# Editing an antibody Fv against UPF0235 protein Mvol_0252

The starting design is an antibody Fv, a paired VH and VL, that finds no well-defined position on its target, UPF0235 protein Mvol_0252 from Methanococcus voltae. All structures and effects on binding here are computed predictions, not measurements.

Target: MSKSAELTKLLDEVVKEASNGVYVNIDVSTNAKKNEIGKINEWRKRLEIRIKQQPVEGKANKAILKFIKSELNLKTDVEIATGSTNSQKTLFFKDLDKNTILKKLNLLNSID

Starting design: VH: EVQLQESGTELVKPGASVKISCKASGYTFTDHNIHWVKQRPEQGLEWIGYIYPRTGNTKYNEKFKVKATLTADQSSSTAYMQLNSLTSEDSAVYFCKRPAYDLYSDDYWGQGTTLTVSS VL: DIELTQSPSSLSASLGGKVTITCKASQDLIGLLGWYQHKPGKGPRLLIHYADKLAPGIPSRFRGSGSGRDYSFSISNLEGGDIATYYCLQDLGNLTFGGGTKLEIK

In silico complex, binder last:
Amino acid sequence: MSKSAELTKLLDEVVKEASNGVYVNIDVSTNAKKNEIGKINEWRKRLEIRIKQQPVEGKANKAILKFIKSELNLKTDVEIATGSTNSQKTLFFKDLDKNTILKKLNLLNSID
Amino acid sequence: EVQLQESGTELVKPGASVKISCKASGYTFTDHNIHWVKQRPEQGLEWIGYIYPRTGNTKYNEKFKVKATLTADQSSSTAYMQLNSLTSEDSAVYFCKRPAYDLYSDDYWGQGTTLTVSS
Amino acid sequence: DIELTQSPSSLSASLGGKVTITCKASQDLIGLLGWYQHKPGKGPRLLIHYADKLAPGIPSRFRGSGSGRDYSFSISNLEGGDIATYYCLQDLGNLTFGGGTKLEIK
Repeated sequence: MSKSAELTKLLDEVVKEASNGVYVNIDVSTNAKKNEIGKINEWRKRLEIRIKQQPVEGKANKAILKFIKSELNLKTDVEIATGSTNSQKTLFFKDLDKNTILKKLNLLNSID
Repeated sequence: EVQLQESGTELVKPGASVKISCKASGYTFTDHNIHWVKQRPEQGLEWIGYIYPRTGNTKYNEKFKVKATLTADQSSSTAYMQLNSLTSEDSAVYFCKRPAYDLYSDDYWGQGTTLTVSS
Repeated sequence: DIELTQSPSSLSASLGGKVTITCKASQDLIGLLGWYQHKPGKGPRLLIHYADKLAPGIPSRFRGSGSGRDYSFSISNLEGGDIATYYCLQDLGNLTFGGGTKLEIK
């Protein structure tokens, strides 16, 4: 399997297109020095996200959603589909397609 | 209130074609996909495909790629499914459906169209 | 293609009782699994979406759980109105329904 084919397969594990939007598997680090969209962790098959907030009373979840919406300049709210209480989460982006999310996350140039 | 109103029951002969309609109201028709689902007692529920009315883009279950053609008319807020070369295997109830908007909302289904293909 | 193996295919239970239905997928669904109730003469009704989220108006005696490939659905305090066929549905790429579970109440 070529390197391009391996990267495409990895991205297909991280970013999933569904009937009403796109799901992105993330891994969250709290108490970070800054809010940041990191790189894909190839072993965990998740996009790393770092946030400054502590993991207390849903504050981290709200911070993640606000940060991602702002950072990607989205018109609609981002939702947490799974993982409300753990670091491995899945975000849901309604009314977007996979290519749009990959462009906004700066992941397309890794494919081709 | 979101509603999907399907065309009525159809009785057709083998080899013919039929066009089933699904008229949407209560929301902006071009903002959401319309899915089609086939229901037979022994086969359960099967997904046929969807259409995005704004662009006309479609996606099909491979099993139905040749059998079904999905279209939409924005001016009448109506989605259509044409079924070709009908056989007794096509006798079923057909539903149109709009997916849920988000993780906390409902989806919406038409009332179903019963198709009987009689030899 | 993703396959869903729903078990059992039929169930019989008493009023006030509890039943559990399972759905096993051929690959990780990341929670993109819903549960539907289907009664003759009506369209399917969404009960649970995204594995464990109640649809609007659905009472909490309906419950969903699971992750990865393995999902469960239960109905507690069974009522006569629960007589129906129940389906799991995956929404990862193409949509796929499980084979269905016919529920009877004695």

Numbering runs sequentially along each chain, not by an antibody scheme. Binder residues are marked VH or VL, and the parent is the best design so far.

## The light-chain loops

Design 1 makes VL Leu32Ala/Gly93Leu, and computed binding goes down. The edits trim a side chain in CDR-L1 and add one in CDR-L3. Neither parent nor variant settles on the target, so contacts cannot explain the drop. The starting design remains the parent.

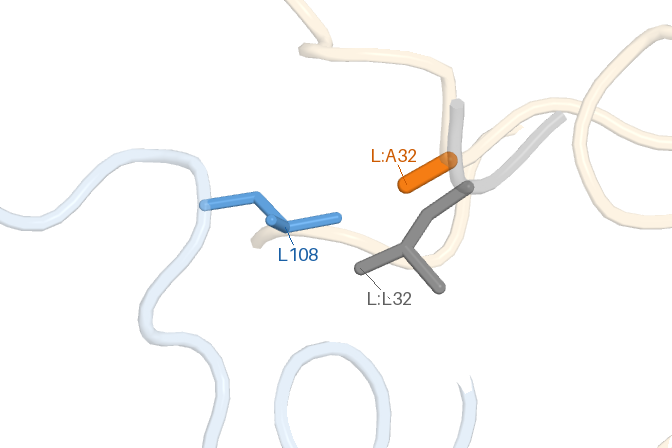
VL Leu32Ala and target Leu108, with the old binder overlaid on the new pose; the old side chain is gray, the new one orange and the target blue. In every panel, a dashed line is a polar contact in that particular model; a bond that most other predictions lack is treated as absent in the text.

Design 2, VL Leu32Ala/Tyr50Phe, comes out ahead in the prediction. The Fv now has a defined pose: VL Ala32 rests against target Tyr23, and VL Phe50 in CDR-L2 lies on target Tyr23, Ala81 and Thr82. Small and nonpolar side chains plausibly suit this uncharged strand surface. Since design 1 also has VL Ala32, that edit alone does not guarantee a pose. Both edits carry forward.

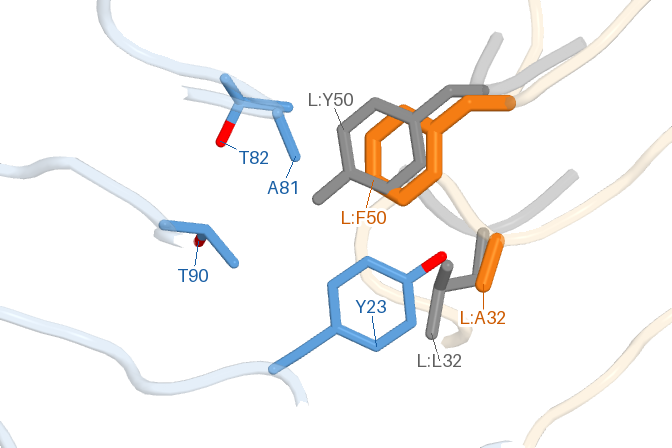
VL Tyr50Phe and Leu32Ala with target Tyr23, Ala81, Thr82 and Thr90.

With VL Phe50Leu/Leu92Lys, design 3 falls far behind in the prediction. The Fv no longer docks reliably. In the parent, VL Phe50 and VL Leu92 both lean on target Tyr23. A lysine at VL 92 would bring positive charge close to target Lys16, a possible source of repulsion, although the lost ring at VL 50 may also matter.

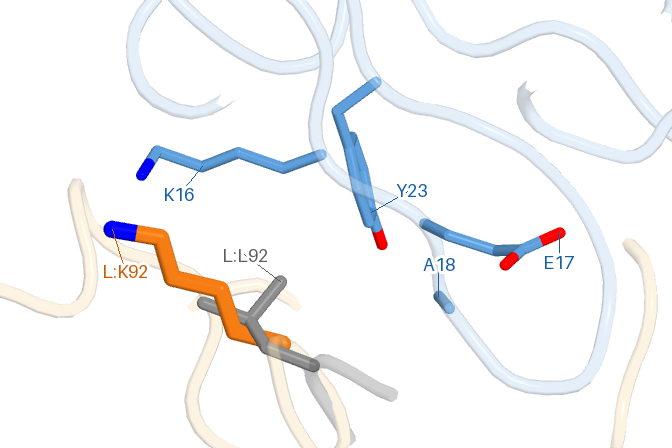
VL Leu92Lys, overlaid on the parent's pose, with target Lys16, Glu17, Ala18 and Tyr23.

Design 4 combines VH Asp31Leu with VL Phe50Trp and is predicted to be very damaging. Again the placement becomes uncertain. VH Asp31 in CDR-H1 has no lasting contact to lose, whereas VL Phe50 covers target Tyr23, Ala81 and Thr82. Tryptophan may be too large there, but the two edits are not separated.

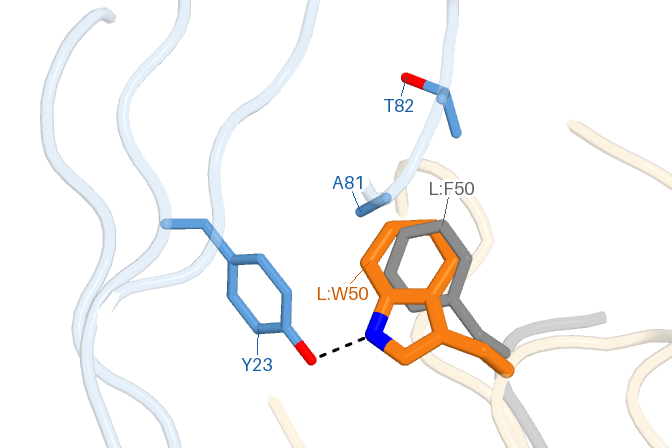
VL Phe50Trp with target Tyr23, Ala81 and Thr82.

## CDR-H3 and the light-chain contacts

Design 5 makes VH Asp31Ser/Asp102Ser, and computed binding rises sharply. In the parent, VH Asp102 presses against target Glu79 and Lys94, placing two negative charges close together. VH Ser102 instead forms a hydrogen bond with target Glu79, while VH Ser31 only grazes target Asp95. Relief of charge repulsion is the likely explanation, though either edit could contribute. This design becomes the parent.

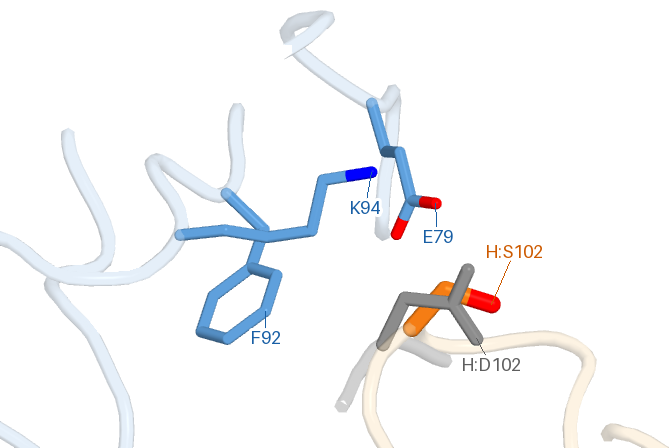
VH Asp102Ser with target Glu79, Phe92 and Lys94.

In design 6, VH Ala100Ser and VL Lys53Asn are together predicted to be strongly harmful. The parent's VH Ala100 bonds through its backbone to target Asn20, and VL Lys53 lies against target Ala81, hydrogen bonding to its backbone. The variant has no dependable pose. Serine keeps the same backbone groups, so suspicion falls more on asparagine, which may lack lysine's reach.

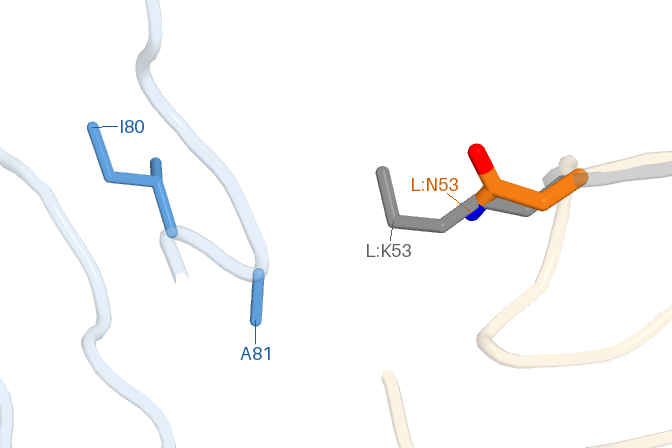
VL Lys53Asn, overlaid on the parent's pose, with target Ile80 and Ala81.

Design 7, VH Tyr101Met/VL Ala32Thr, sends computed binding far down. VH Tyr101 lies against target Lys94, which methionine merely brushes, and VL Thr32 still meets target Tyr23. Elsewhere, VH Tyr50 leaves target Ser19 and VH Tyr104 leaves target Glu79. A flat ring probably supports the lysine's hydrocarbon chain better than flexible methionine does, though the branched threonine could also shift the Fv.

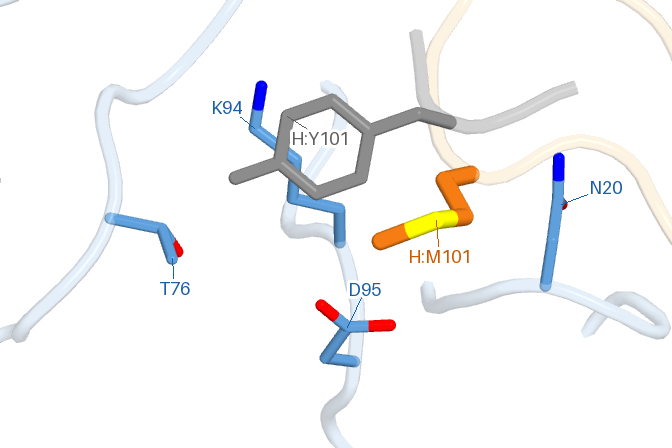
VH Tyr101Met with target Asn20, Thr76, Lys94 and Asp95.

For design 8, VH Ser102Ala/VL Ile30Leu, predicted binding drops steeply. No clear pose remains. Alanine removes the hydroxyl that bonds to target Glu79, and leucine moves the branch point of a side chain that sits on target Lys16 and Tyr23. Either small change could be responsible.

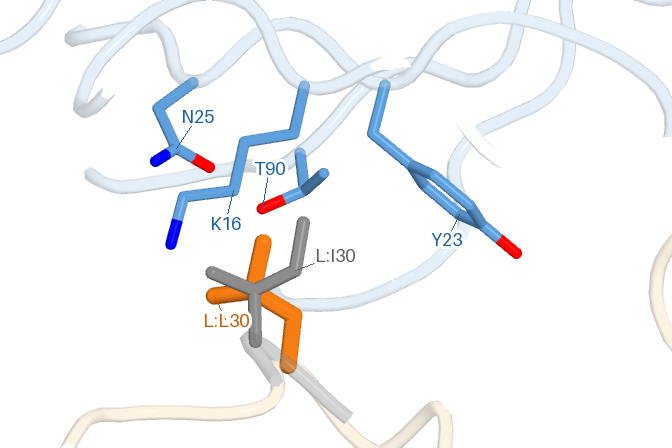
VL Ile30Leu with target Lys16, Tyr23, Asn25 and Thr90.

Design 9 pairs VH Tyr104Ile with VL Ile30Val and comes out far behind in the prediction. It too fails to settle. VH Tyr104 rests on target Glu79 and hydrogen bonds to the backbone of target Ile80, and isoleucine offers neither its ring nor its hydroxyl. Valine shortens the side chain facing target Lys16 and Tyr23. Both replacements of VL Ile30 accompany large losses, suggesting that its shape matters, but neither is tested alone.

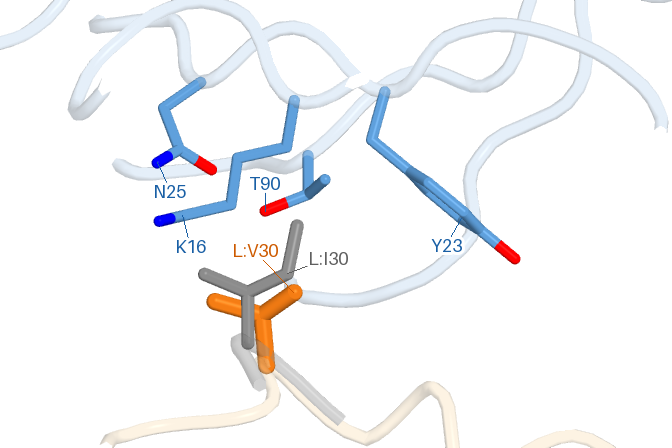
VL Ile30Val with target Lys16, Tyr23, Asn25 and Thr90.

Design 10, VH Leu103Phe/VL Phe50Val, is predicted to be advantageous. VH Phe103 keeps the leucine's backbone hydrogen bond to target Glu79 and its packing on target Glu79, Ala81 and Phe92, and extends to target Tyr23 and Ile80. VL Val50 stays on target Tyr23 and Ala81 but gives up Thr82. The edits look complementary, with the smaller valine perhaps making room for the new ring.

VL Lys53 also gains a hydrogen bond to the backbone of target Ile80. Meanwhile, VH Pro99 and Ala100 lose their packing and backbone bond, respectively, with target Asn20, and VH Ser102 now only skims target Glu79 and Lys94. Both edits pass into the new parent.

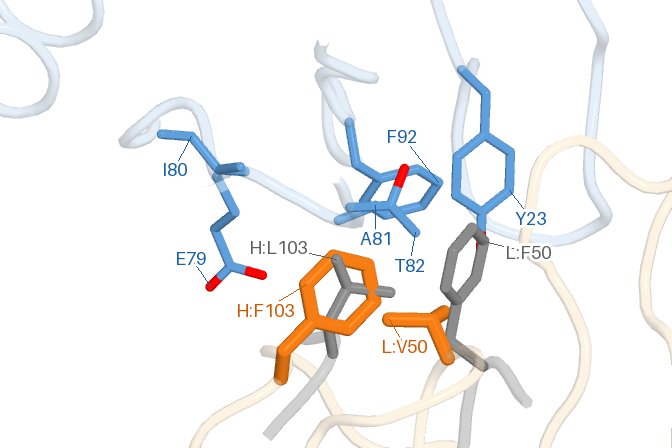
VH Leu103Phe and VL Phe50Val with target Tyr23, Glu79, Ile80, Ala81, Thr82 and Phe92.

## The loops around target Ser19 and Tyr23

Design 11 makes VH Asn33Gln/VL Ala32Leu, and computed binding declines. VH Asn33 hydrogen bonds to the backbone of target Ser19, whereas the longer glutamine only rests against that residue. VL Leu32 still touches target Tyr23, but VL Ile30 loses that contact, and VH Tyr50 leaves target Ser19. VH Ala100 regains its bond to target Asn20 and VH Tyr101 reaches target Asp95, evidently without making up the difference.

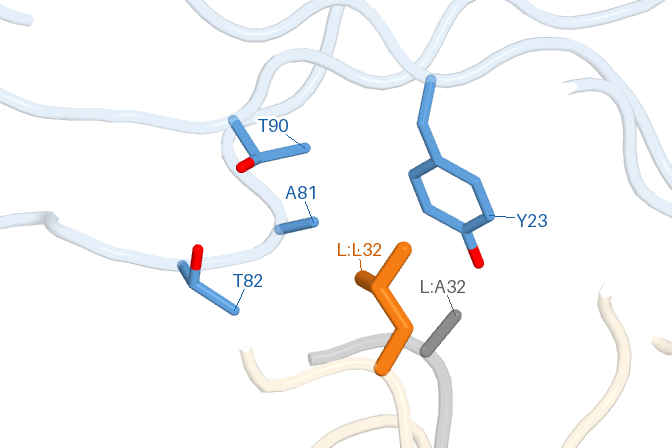
VL Ala32Leu with target Tyr23, Ala81, Thr82 and Thr90.

Design 12, VH Thr55Asn/VL Ala32Leu, is predicted to be highly damaging. Neither residue at VH 55 holds a contact with the target. VL Leu32 meets target Tyr23 and VL Ile30 again loses it, suggesting that leucine crowds out its neighbor. VL Lys53 loses its bond to target Ile80, while VH Pro99 reaches target Asn20 and VL Gly93 forms a backbone-to-backbone bond with target Glu17. These shifts do not clearly explain the size of the loss.

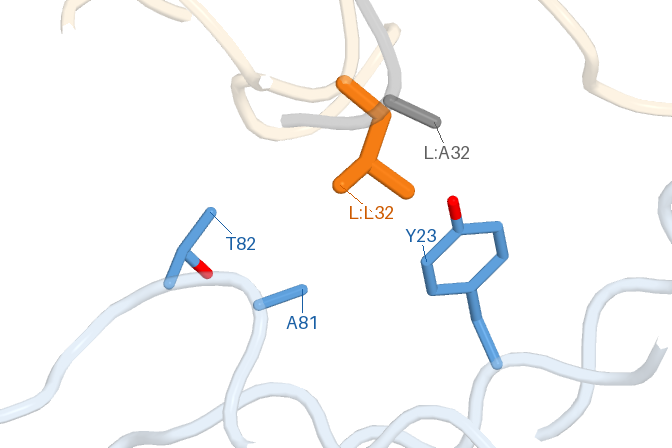
VL Ala32Leu with target Tyr23, Ala81 and Thr82.

With VH Tyr52Arg/Ala100Met, design 13 shows a large fall in computed binding. The pose becomes unreliable, although VH Tyr52 in CDR-H2 has no persistent contact and VH Ala100 hardly meets target Asn20. Added charge or bulk might disturb the loops, but the contacts leave the cause open.

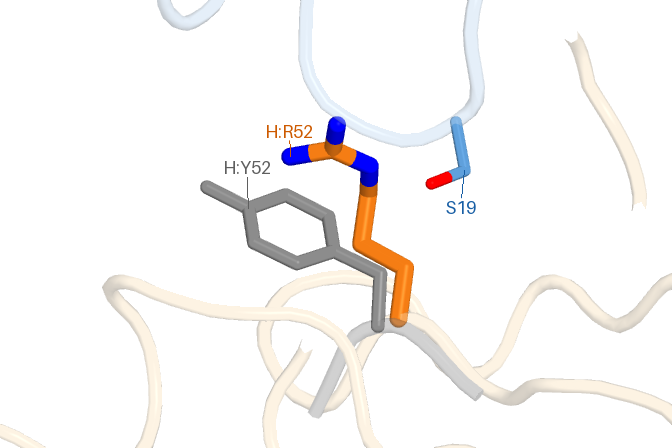
VH Tyr52Arg, overlaid on the parent's pose, with target Ser19.

Design 14 introduces VL Gly31Asn/Leu92Phe and ends well behind in the prediction. The Fv has no consistent placement. In the parent, VL Gly31 just brushes target Thr82, and VL Leu92 fits against target Lys16 and Tyr23. Both replacements are larger, so crowding is plausible, and losing glycine may also restrict the shape of CDR-L1.

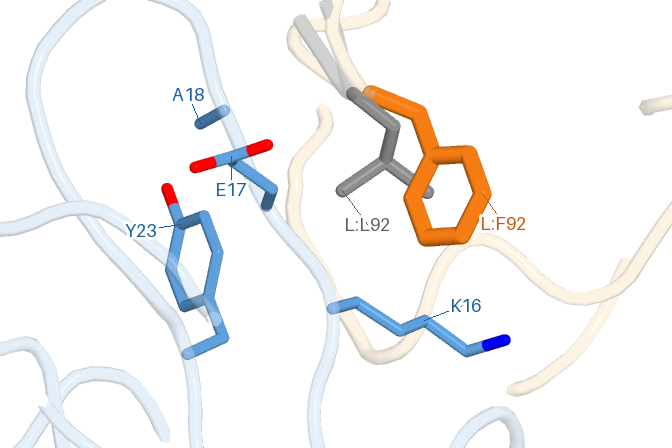
VL Leu92Phe, overlaid on the parent's pose, with target Lys16, Glu17, Ala18 and Tyr23.

Design 15, VH Ser102Gly/VL Val50Tyr, is predicted to be harmful. VL Tyr50 retains target Tyr23 and Ala81 and adds Thr82, while VH Gly102 lightly touches target Glu79, Phe92 and Lys94. VH Ala100 bonds to target Asn20 again, and VH Tyr101 reaches target Thr76 and Asp95, but VL Lys53 loses its bond to target Ile80. Despite the added contacts, tyrosine may fit poorly alongside VH Phe103, or glycine may loosen CDR-H3.

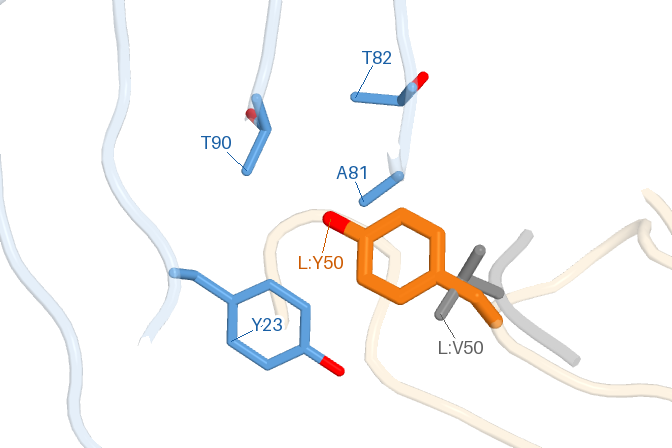
VL Val50Tyr with target Tyr23, Ala81, Thr82 and Thr90.

## The whole interface

Design 10 is the best overall, with a confidently modelled interface and far better predicted binding than the start. It carries VH Asp31Ser/Asp102Ser/Leu103Phe and VL Leu32Ala/Tyr50Val.

Final design: VH: EVQLQESGTELVKPGASVKISCKASGYTFTSHNIHWVKQRPEQGLEWIGYIYPRTGNTKYNEKFKVKATLTADQSSSTAYMQLNSLTSEDSAVYFCKRPAYSFYSDDYWGQGTTLTVSS VL: DIELTQSPSSLSASLGGKVTITCKASQDLIGALGWYQHKPGKGPRLLIHVADKLAPGIPSRFRGSGSGRDYSFSISNLEGGDIATYYCLQDLGNLTFGGGTKLEIK

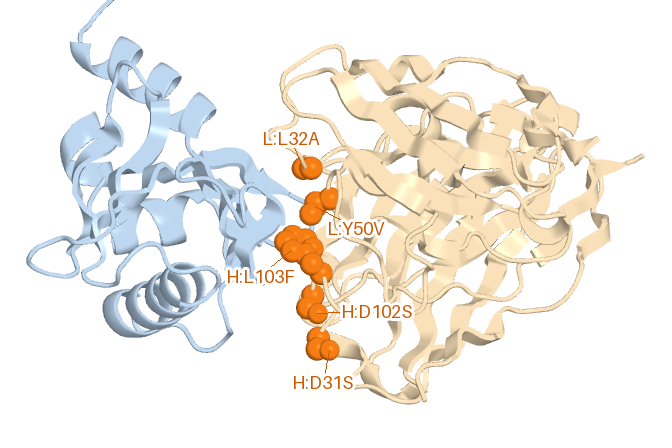
The final complex, with the target pale blue, the binder pale orange and side chains that differ from the start as orange spheres.

The predictions favor a close, mostly nonpolar fit around target Tyr23, Ala81 and Phe92. That means an aromatic ring at VH 103 paired with a compact valine at VL 50, a small alanine at VL 32, and aliphatic VL Ile30 and Leu92 against target Lys16 and Tyr23. Around this core, they favor the ring of VH Tyr101 on target Lys94, the long VL Lys53 reaching the backbone of target Ile80 and Ala81, and a neutral serine at VH 102. Target Ser19 is held by hydrogen bonds from VH Asn33 and VL Asp91 and by packing from VH Tyr50.

The predictions disfavor negative charge beside target Glu79, extra bulk at VL 32, charge or a ring at VL 92, and replacement of VL Ile30, VL Lys53, VH Tyr101 or VH Tyr104. Because every design changes two residues, these preferences for individual positions remain inferences.